# Mutating a minibinder against a Halococcus DUF7260 protein

An arginine, set in a helix beside a run of leucines, is the most distinctive residue of this site on the target, a DUF7260 family protein from Halococcus. All structures and binding outcomes described here were computed, and none was measured.

Target sequence: MGVEHYPEEYGDSFDESIAEEFGSETAAAALNSDQLTPQLRDRLIEVSNQARESRHALLQGLENEYNALQSADEALTELGADLDDVLSTHSFQTWPDEELATVRKDLHARERECDRLAADRQTTLHKQRVPSTHHIDLEFTEYLYRSLPVTYPVLTDIASLTETLRTARQNIDHALASETNASTHSSAI

Starting binder sequence: MTIKELLEEYFALFKEAEDERIDPDFSGNESSISRAIKQARVLIFFEAEFANVDDLLAEEAER

Predicted starting complex, target first:
């Protein structure tokens, strides 16, 4: 039986790759034999069939996640659209208070949608761990994302956009507060 | 293809798959989702190729 996988020690090893997929005994036989014995042939059939079923399930999981990633990318792109003007303090200095208030409401609504997307994503990740109904678990997520700098790409990008939206809304809050302090108060405000 | 040739193809695919995993030299401004989409696409391609070789291995061994 092999030891647990260590990326620095085992990432490129041909022998270890075969051992992970076919077992140590089969790997040794495949590497050292010019011809198939009946035992090696039977073992290859067994392992290949087991691997086929496992890969079919893994491919379904990967395709489902790929589609979910694309949907998240589209949603976050839409939620982050047209923010340049409100991220620059110079852009909205000439806006009337009514327009600032309208954009502030829109930004807050986008923040709430980001919260909803994060909650939905966390639910999806938890459903992937129900053993009786899914073949995907925490090990699947680590398998897919282990070479990336973050374990949870969708939650990471949602958090980043939430911070951006909050900053934009705070800039508008500061602009509204400055106008109130510098001029006569409107009774409607 | 012979069983040995199919096993050699399997090993070549494994090496390619490890080489195609993105080395984490992230000097760009690419989002985490965009990187995840690229990684998922790479893995789907190689897992499909592994499934094809597994099919061929089983069929050839049964002959």
């Amino acid at each position: 039986m092999g030891v647990e996988h260590y990326p620095e020690e085992y990432g490129d090893s041909f022998d270890e790759s075969i051992a992970e997929e076919f077992g140590s005994e089969t790997a040794a036989a495949a590497l050292n034999s010019d011809q198939l014995t009946p035992q090696l042939r039977d073992r290859l059939i067994e392992v290949s069939n087991q691997a086929r079923e496992s890969r079919h399930a893994l491919l379904q999981g990967l395709e489902n996640e790929y589609n979910a990633l694309q949907s998240a990318d589209e949603a976050l792109t839409e939620l982050g659209a047209d923010l340049d003007d409100v991220l620059s303090t110079h852009s909205f200095q000439t806006w009337p208070d009514e327009e600032l208030a309208t954009v502030r409401k829109d930004l807050h609504a986008r923040e709430r949608e980001c919260d909803r997307l994060a909650a939905d994503r966390q639910t999806t990740l938890h459903k992937q761990r129900v053993p009786s109904t899914h073949h995907i678990d925490l090990e699947f997520t680590e398998y897919l994302y282990r070479s990336l700098p973050v374990t949870y790409p969708v939650l990471t990008d949602i958090a980043s956009l939430t911070e951006t939206l909050r900053t934009a809304r705070q800039n508008i809050d500061h602009a509204l507060a400055s106008e109130t302090n510098a001029s006569t108060h409107s009774s409607a405000i | 293809m012979t069983i040995k040739e199919l096993l050699e193809e399997y090993f070549a695919l494994f090496k390619e798959a490890e080489d195609e995993r993105i080395d984490p030299d992230f000097s760009g401004n690419e989002s985490s989702i965009s990187r995840a989409i690229k990684q998922a696409r790479v893995l789907i391609f190689f897992e499909a190729e592994f499934a094809n070789v597994d099919d061929l291995l089983a069929e050839e061994a049964e002959r």

The 63-residue binder had two helices joined by a loop. In each round a script mutated the reference, meaning the best design so far, which was initially the starting binder. Mutated residues are the binder's, and their contact partners are the target's.

## p.Lys15Pro + p.Ala40Leu + p.Phe50Tyr

In the second helix, Ala40 lay against target Tyr66 and Phe50 against Arg55, the site's arginine. Lys15 had no lasting contact. In terms of predicted binding, the variant was a large step backward. Leu40 also reached target Glu65 and Leu144, and Tyr50 stayed on Arg55, but the binder shifted. Proline may have distorted the first helix, or leucine may have crowded a close-fitting position.

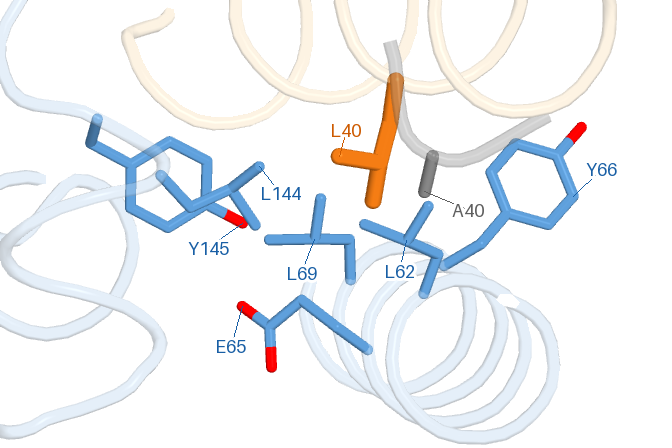
p.Ala40Leu near target Glu65, Tyr66 and Leu144, with the old side chain gray, the new one orange and target residues blue. These views use one predicted model apiece and draw its polar contacts as dashes; only those that persist from model to model count as bonds in the text.

## p.Ile3Thr + p.Ile22Val + p.Leu57Tyr

Ile3 touched target Leu44, Leu57 grazed Phe22 and Ser48, and Ile22 had no regular partner. By the model's reckoning, the variant was a weaker binder than the reference. Thr3 moved to target Ala30, Leu36 and Leu40, and Tyr57 met Ser48. Binder Tyr10 and Arg21 lost their hydrogen bonds to target Arg55 and Tyr143, respectively, which may have outweighed the new packing.

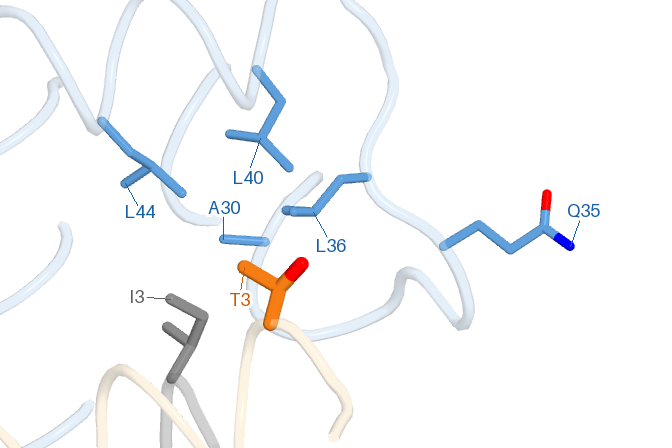
p.Ile3Thr near target Ala30, Leu36, Leu40 and Leu44, with the old binder overlaid on the new pose.

## p.Phe11Tyr + p.Ile37Arg + p.Ile44Val

Phe11 contacted target Phe14 and Ile18. Ile37 lay on target Tyr66, Leu69, Gln70 and Asp73, and Ile44 on Leu62, Glu63 and Tyr66. Against the reference, the variant likely tied on predicted binding and was not kept. Tyr11 met target Ser13, Phe14 and Ser17, Arg37 hydrogen-bonded to Tyr66, and Val44 touched Leu59 and Leu62. Arginine's long aliphatic stem probably replaced much of the isoleucine packing.

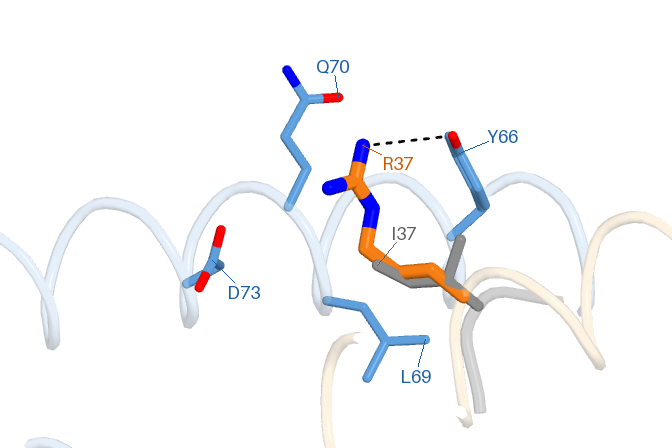
p.Ile37Arg beside target Tyr66, Leu69, Gln70 and Asp73.

## p.Tyr10His + p.Phe26Met + p.Arg63Lys

Binder Tyr10 hydrogen-bonded to target Glu21 and Arg55 and rested on Phe22. In the loop, Phe26 touched target Pro149, while the terminal Arg63 brushed Arg41. For modelled binding, these mutations were a major setback. None of the new side chains held a contact. Histidine was probably too short to bridge the charged pair as tyrosine had, although its effect was not isolated.

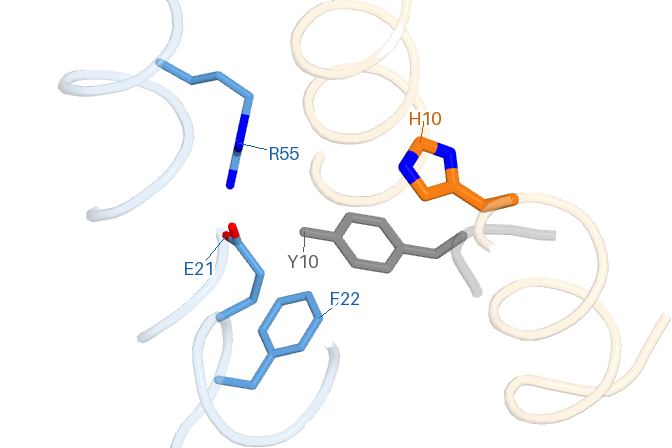
p.Tyr10His near target Glu21, Phe22 and Arg55.

## p.Phe26Ala + p.Phe50Trp + p.Ala58Gln

Phe26 leaned on target Pro149 and Phe50 on Arg55, while Ala58 skimmed Ile45, Ser48 and Asn49. The model judged this variant a weaker binder than the reference. Ala26 lost contact, and Gln58 hydrogen-bonded to the backbone of target Ile45. Trp50 spread onto target Glu21 and Phe22, both of which binder Tyr10 released, suggesting that the rings competed for one surface.

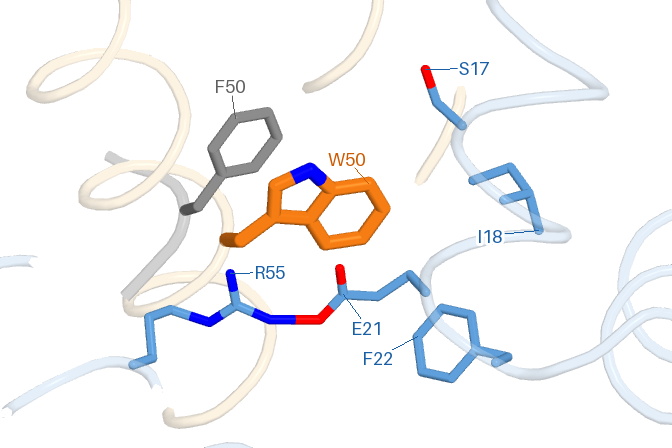
p.Phe50Trp among target Ser17, Ile18, Glu21, Phe22 and Arg55.

## p.Tyr10Asp + p.Ser32Asn + p.Ala36Gln

Binder Tyr10 bridged target Glu21 and Arg55. Ser32 touched target Pro153 and hydrogen-bonded to Asp157, and Ala36 nestled among Leu69, Tyr145 and Pro153. Against the reference, the variant was predicted to lose heavily. It could not be placed reliably, so its contacts were unknown. Aspartate may have repelled target Glu21, and glutamine may have overfilled the alanine's hydrophobic niche.

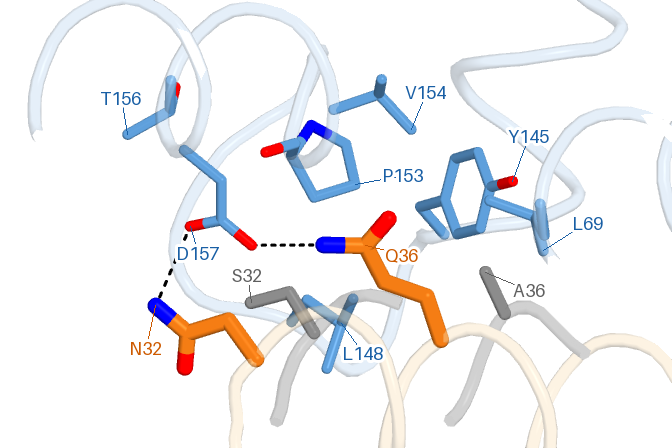
p.Ala36Gln and p.Ser32Asn near target Leu69, Tyr145, Pro153 and Asp157.

## p.Ala36Gln + p.Glu47Asp + p.Ala58Val

Glu47 formed a salt bridge with target Arg55, hydrogen-bonded to Tyr143 and lay along Leu58, Leu59 and Leu62. Ala36 occupied its niche, and Ala58 made only glancing contacts. In predicted binding, the variant was a long step backward. Again no dependable complex emerged. The recurrence of Gln36 cast suspicion on it, but the shorter Asp47 might also have fallen short of target Arg55.

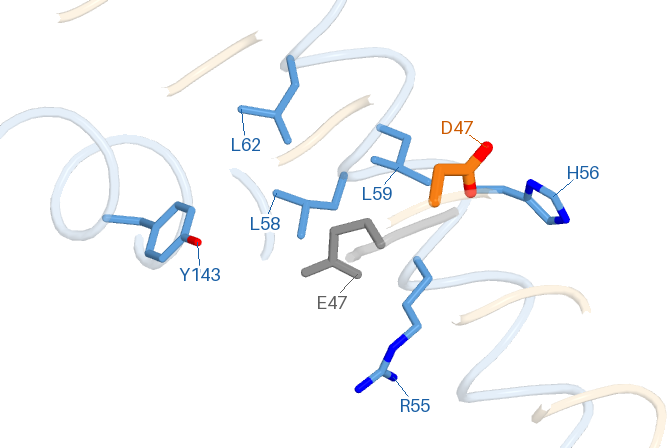
p.Glu47Asp near target Arg55, Leu58, Leu59, Leu62 and Tyr143.

## p.Lys15Arg + p.Phe26Tyr + p.Arg63Glu

Phe26 touched target Pro149, Arg63 grazed Arg41, and Lys15 had no stable partner. By the model's estimate, the variant bound more weakly than the reference. None of the replacements engaged the target steadily, and binder Ala61 and Glu62 released target Arg41 and Ile45, respectively. Loosening at both the loop and the C-terminus may have been responsible.

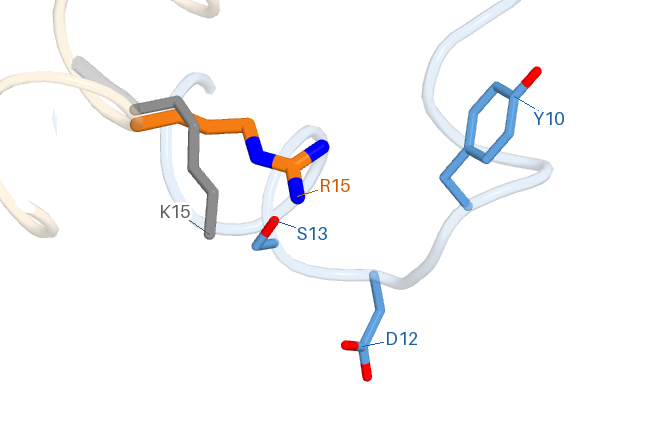
p.Lys15Arg near target Tyr10, Asp12 and Ser13.

## p.Phe14Trp + p.Ile33Val + p.Arg63Gln

Binder Phe14 rested on target Ser17, and Arg63 brushed Arg41. Ile33 contacted target Leu69, Ala72, Asp73, Val154 and Asp157. The variant likely drew with the reference on computed binding and was set aside. Trp14 hydrogen-bonded to target Ser17 and reached Ser13, Val33 gave up only Ala72, and Gln63 remained marginal. These conservative exchanges apparently preserved the fit.

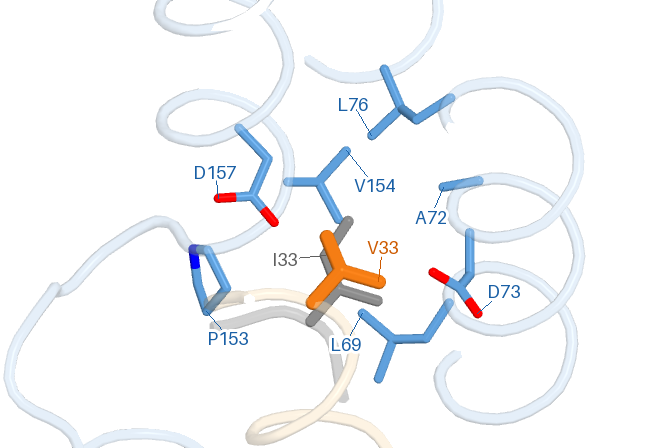
p.Ile33Val among target Leu69, Ala72, Asp73, Val154 and Asp157.

## p.Leu7Phe + p.Ser32Tyr + p.Gln39Met

Leu7 touched target Phe22 and Ala30, and Ser32 met Pro153 and Asp157. Gln39 lay on target Leu144 and hydrogen-bonded to Ser147. In terms of predicted binding, the variant was an improvement, and it became the reference.

Phe7 extended to target Ile18, Leu31 and Leu44. Tyr32 covered target Pro149, Val150, Pro153 and Thr156 while keeping the backbone hydrogen bond to Asp157, and Met39 stayed on Leu144. Broader hydrophobic burial at both ends of the interface plausibly outweighed the lost hydrogen bonds, including those of binder Tyr10.

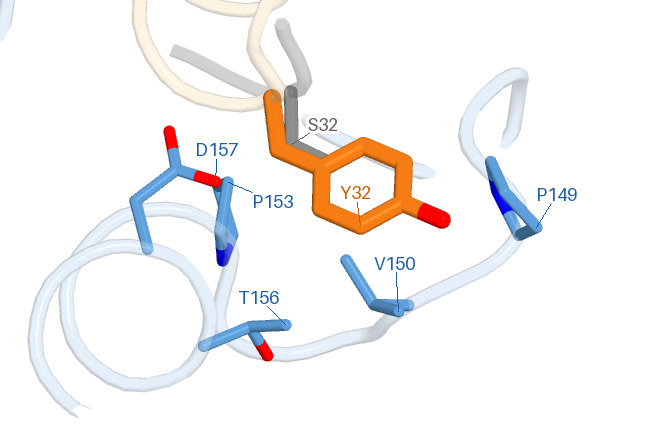
p.Ser32Tyr beside target Pro149, Val150, Pro153, Thr156 and Asp157.

## p.Phe11Val + p.Ser31His + p.Met39Trp

Phe11 now contacted target Tyr10 and Phe14, Ser31 skimmed Asp157, and Met39 lay on Leu144. By the model's reckoning, the variant was a far weaker binder than the new reference. Its placement was too uncertain to assign contacts. Valine may have surrendered aromatic packing, or the rigid tryptophan may not have fitted where methionine had.

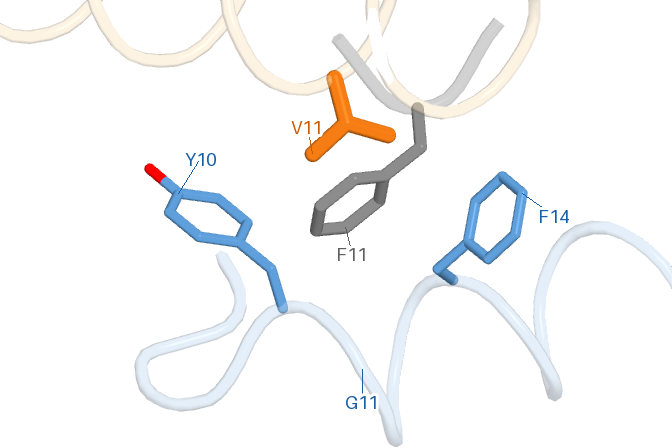
p.Phe11Val near target Tyr10 and Phe14, with the variant overlaid on the earlier pose.

## p.Arg21Ala + p.Tyr32Phe + p.Ala36Glu

Arg21 hydrogen-bonded to the backbone of target Tyr143, despite the nearby positive charge of Arg146. Tyr32 covered the patch around target Pro153, and Ala36 sat against Leu69, Tyr145 and Pro153. Against the reference, the variant lost by a wide margin on predicted binding. No credible arrangement was found. As with glutamine, a larger polar residue at binder position 36 was a likely cause, though removing Arg21 could have contributed.

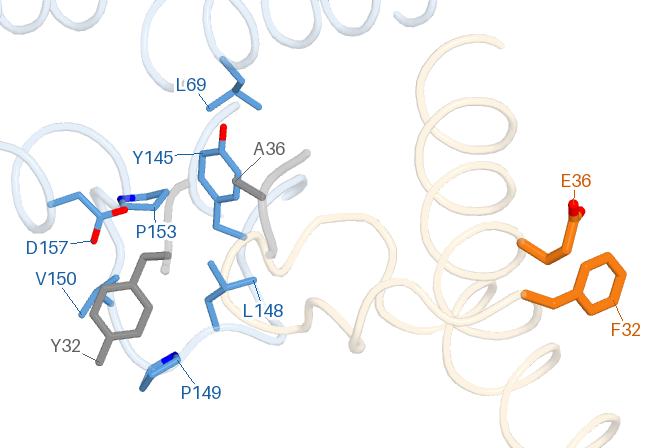
p.Tyr32Phe and p.Ala36Glu near target Leu69, Tyr145 and Pro153, with the variant overlaid on the earlier pose.

## p.Phe11Tyr + p.Phe50Leu + p.Ala51Ile

Phe11 touched target Tyr10 and Phe14. Phe50 lay on target Arg55, which Ala51 only grazed. For modelled binding, the variant was an advance on the reference and replaced it.

Tyr11 added target Ser13 and Ser17, Leu50 kept Arg55, and Ile51 packed against Arg52, Arg55, His56 and Leu59. Binder Tyr10 regained its hydrogen bonds to target Glu21 and Arg55, although Glu47 lost its bond to Tyr143. Isoleucine probably filled unused space, and the smaller leucine may have made room for binder Tyr10. Tyr11 had earlier appeared in a tie, so its share was unclear.

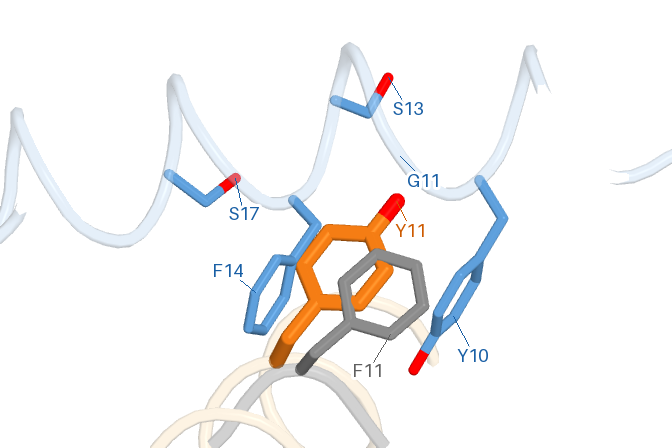
p.Phe11Tyr beside target Tyr10, Ser13, Phe14 and Ser17.

## p.Phe14Asn + p.Ile22Leu + p.Phe26Tyr

Binder Phe14 rested on target Ser17, Ile22 brushed Ser147, and Phe26 touched Leu148. The model rated the variant a much weaker binder than the reference. The binder moved, leaving Asn14 just within reach of target Ser147 and the other replacements unengaged, while Phe7 lost target Ile18 and Phe22. Exchanging a ring for a small polar group may have unseated the first helix.

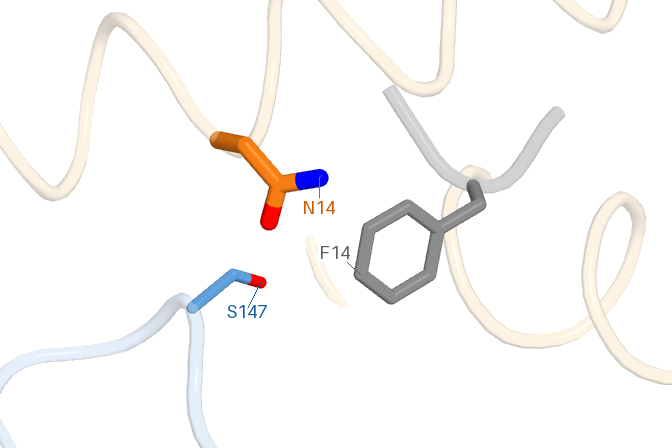
p.Phe14Asn near target Ser147, with the old binder overlaid on the new pose.

## p.Phe7His + p.Ile44Leu + p.Glu47Arg

Phe7 filled the pocket lined by target Phe14, Ile18, Phe22, Ala30, Leu31 and Leu44. Ile44 lay on target Leu59, Leu62, Glu63 and Tyr66, and Glu47 paired with Arg55. Against the reference, the variant was expected to lose badly on binding. The model settled on no trustworthy complex. Arg47 would have faced a like charge and His7 would have brought polarity into a hydrophobic pocket, and either could explain the result.

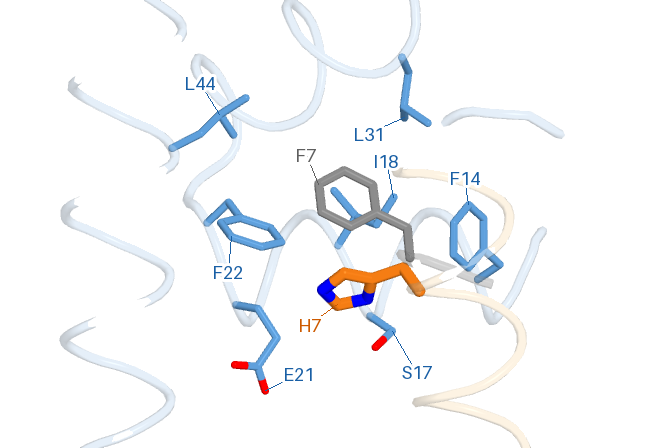
p.Phe7His near target Phe14, Ile18, Phe22, Leu31 and Leu44.

## p.Phe7Asn + p.Tyr11Ala + p.Ile22Leu

Phe7 occupied its pocket, Tyr11 covered target Tyr10, Ser13, Phe14 and Ser17, and Ile22 grazed Ser147. In terms of computed binding, the variant was a steep decline. The binder shifted, none of the new residues kept a contact, and binder Ile3 left target Leu44. Removing both rings probably deprived the first helix of its anchorage.

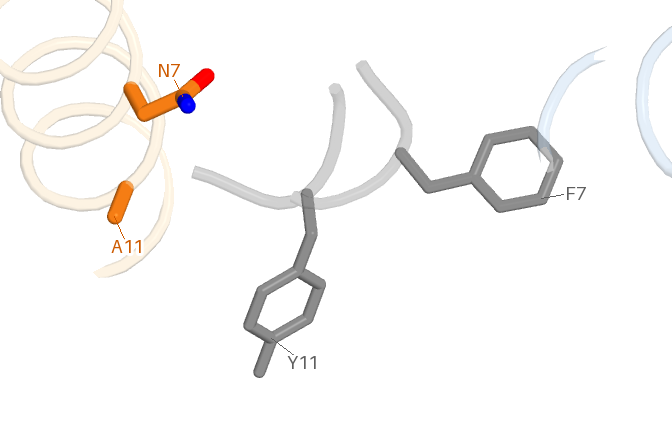
p.Phe7Asn and p.Tyr11Ala, with the old binder overlaid on the new pose and no target residue near enough to draw.

## p.Tyr32Met + p.Met39Ile + p.Ile44Lys

Tyr32 lay across the patch around target Pro153, Met39 touched Leu144, and Ile44 contacted Leu59, Leu62, Glu63 and Tyr66. By the model's reckoning, the variant was about as good a binder as the reference, which was retained. Met32 kept target Pro149, Val150 and Pro153, and Ile39 added Leu148. Lys44 preserved the isoleucine's contacts and formed a salt bridge with target Glu63. Aliphatic surface apparently sufficed at these positions.

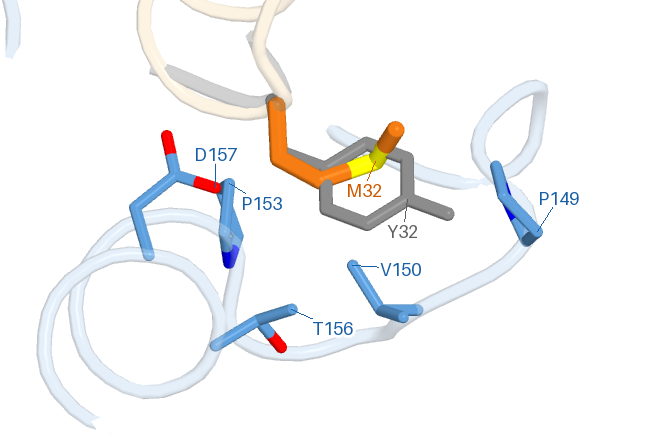
p.Tyr32Met beside target Pro149, Val150, Pro153, Thr156 and Asp157.

## The final design and the target's preferences

The best design carried p.Leu7Phe + p.Phe11Tyr + p.Ser32Tyr + p.Gln39Met + p.Phe50Leu + p.Ala51Ile. Its predicted binding was far better than the starting binder's, and its interface was modelled with confidence.

Final binder sequence: MTIKELFEEYYALFKEAEDERIDPDFSGNESYISRAIKMARVLIFFEAELINVDDLLAEEAER

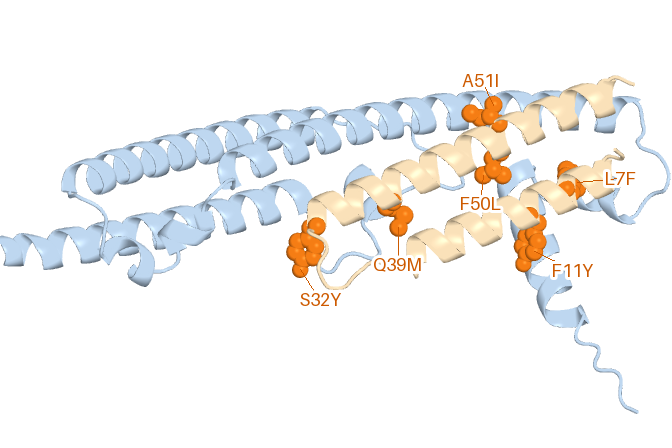
The final complex, with the target pale blue, the binder pale orange and side chains that differ from the start as orange spheres.

Because mutations were always tested together, preferences at single positions remained inferences. On the binder's first helix, the predictions favored phenylalanine at position 7 in the pocket around target Phe22, Tyr10 bridging target Glu21 and Arg55, and aromatic residues at 11 and 14. On the second, they favored a large, mostly nonpolar residue at 32 over target Pro153, a branched aliphatic one at 33, alanine at 36 and 40, and methionine or isoleucine at 39. Around target Arg55, they favored binder Glu47 for the salt bridge, with Leu50 and Ile51 packing alongside. Binder positions 37 and 44 tolerated long basic side chains.

The predictions disfavored polar replacements for the binder's rings at 7 and 14, small residues at 11, larger polar residues at 36, and larger rings at 50. Every variant that replaced binder Tyr10, Phe26 or Glu47 also fell behind.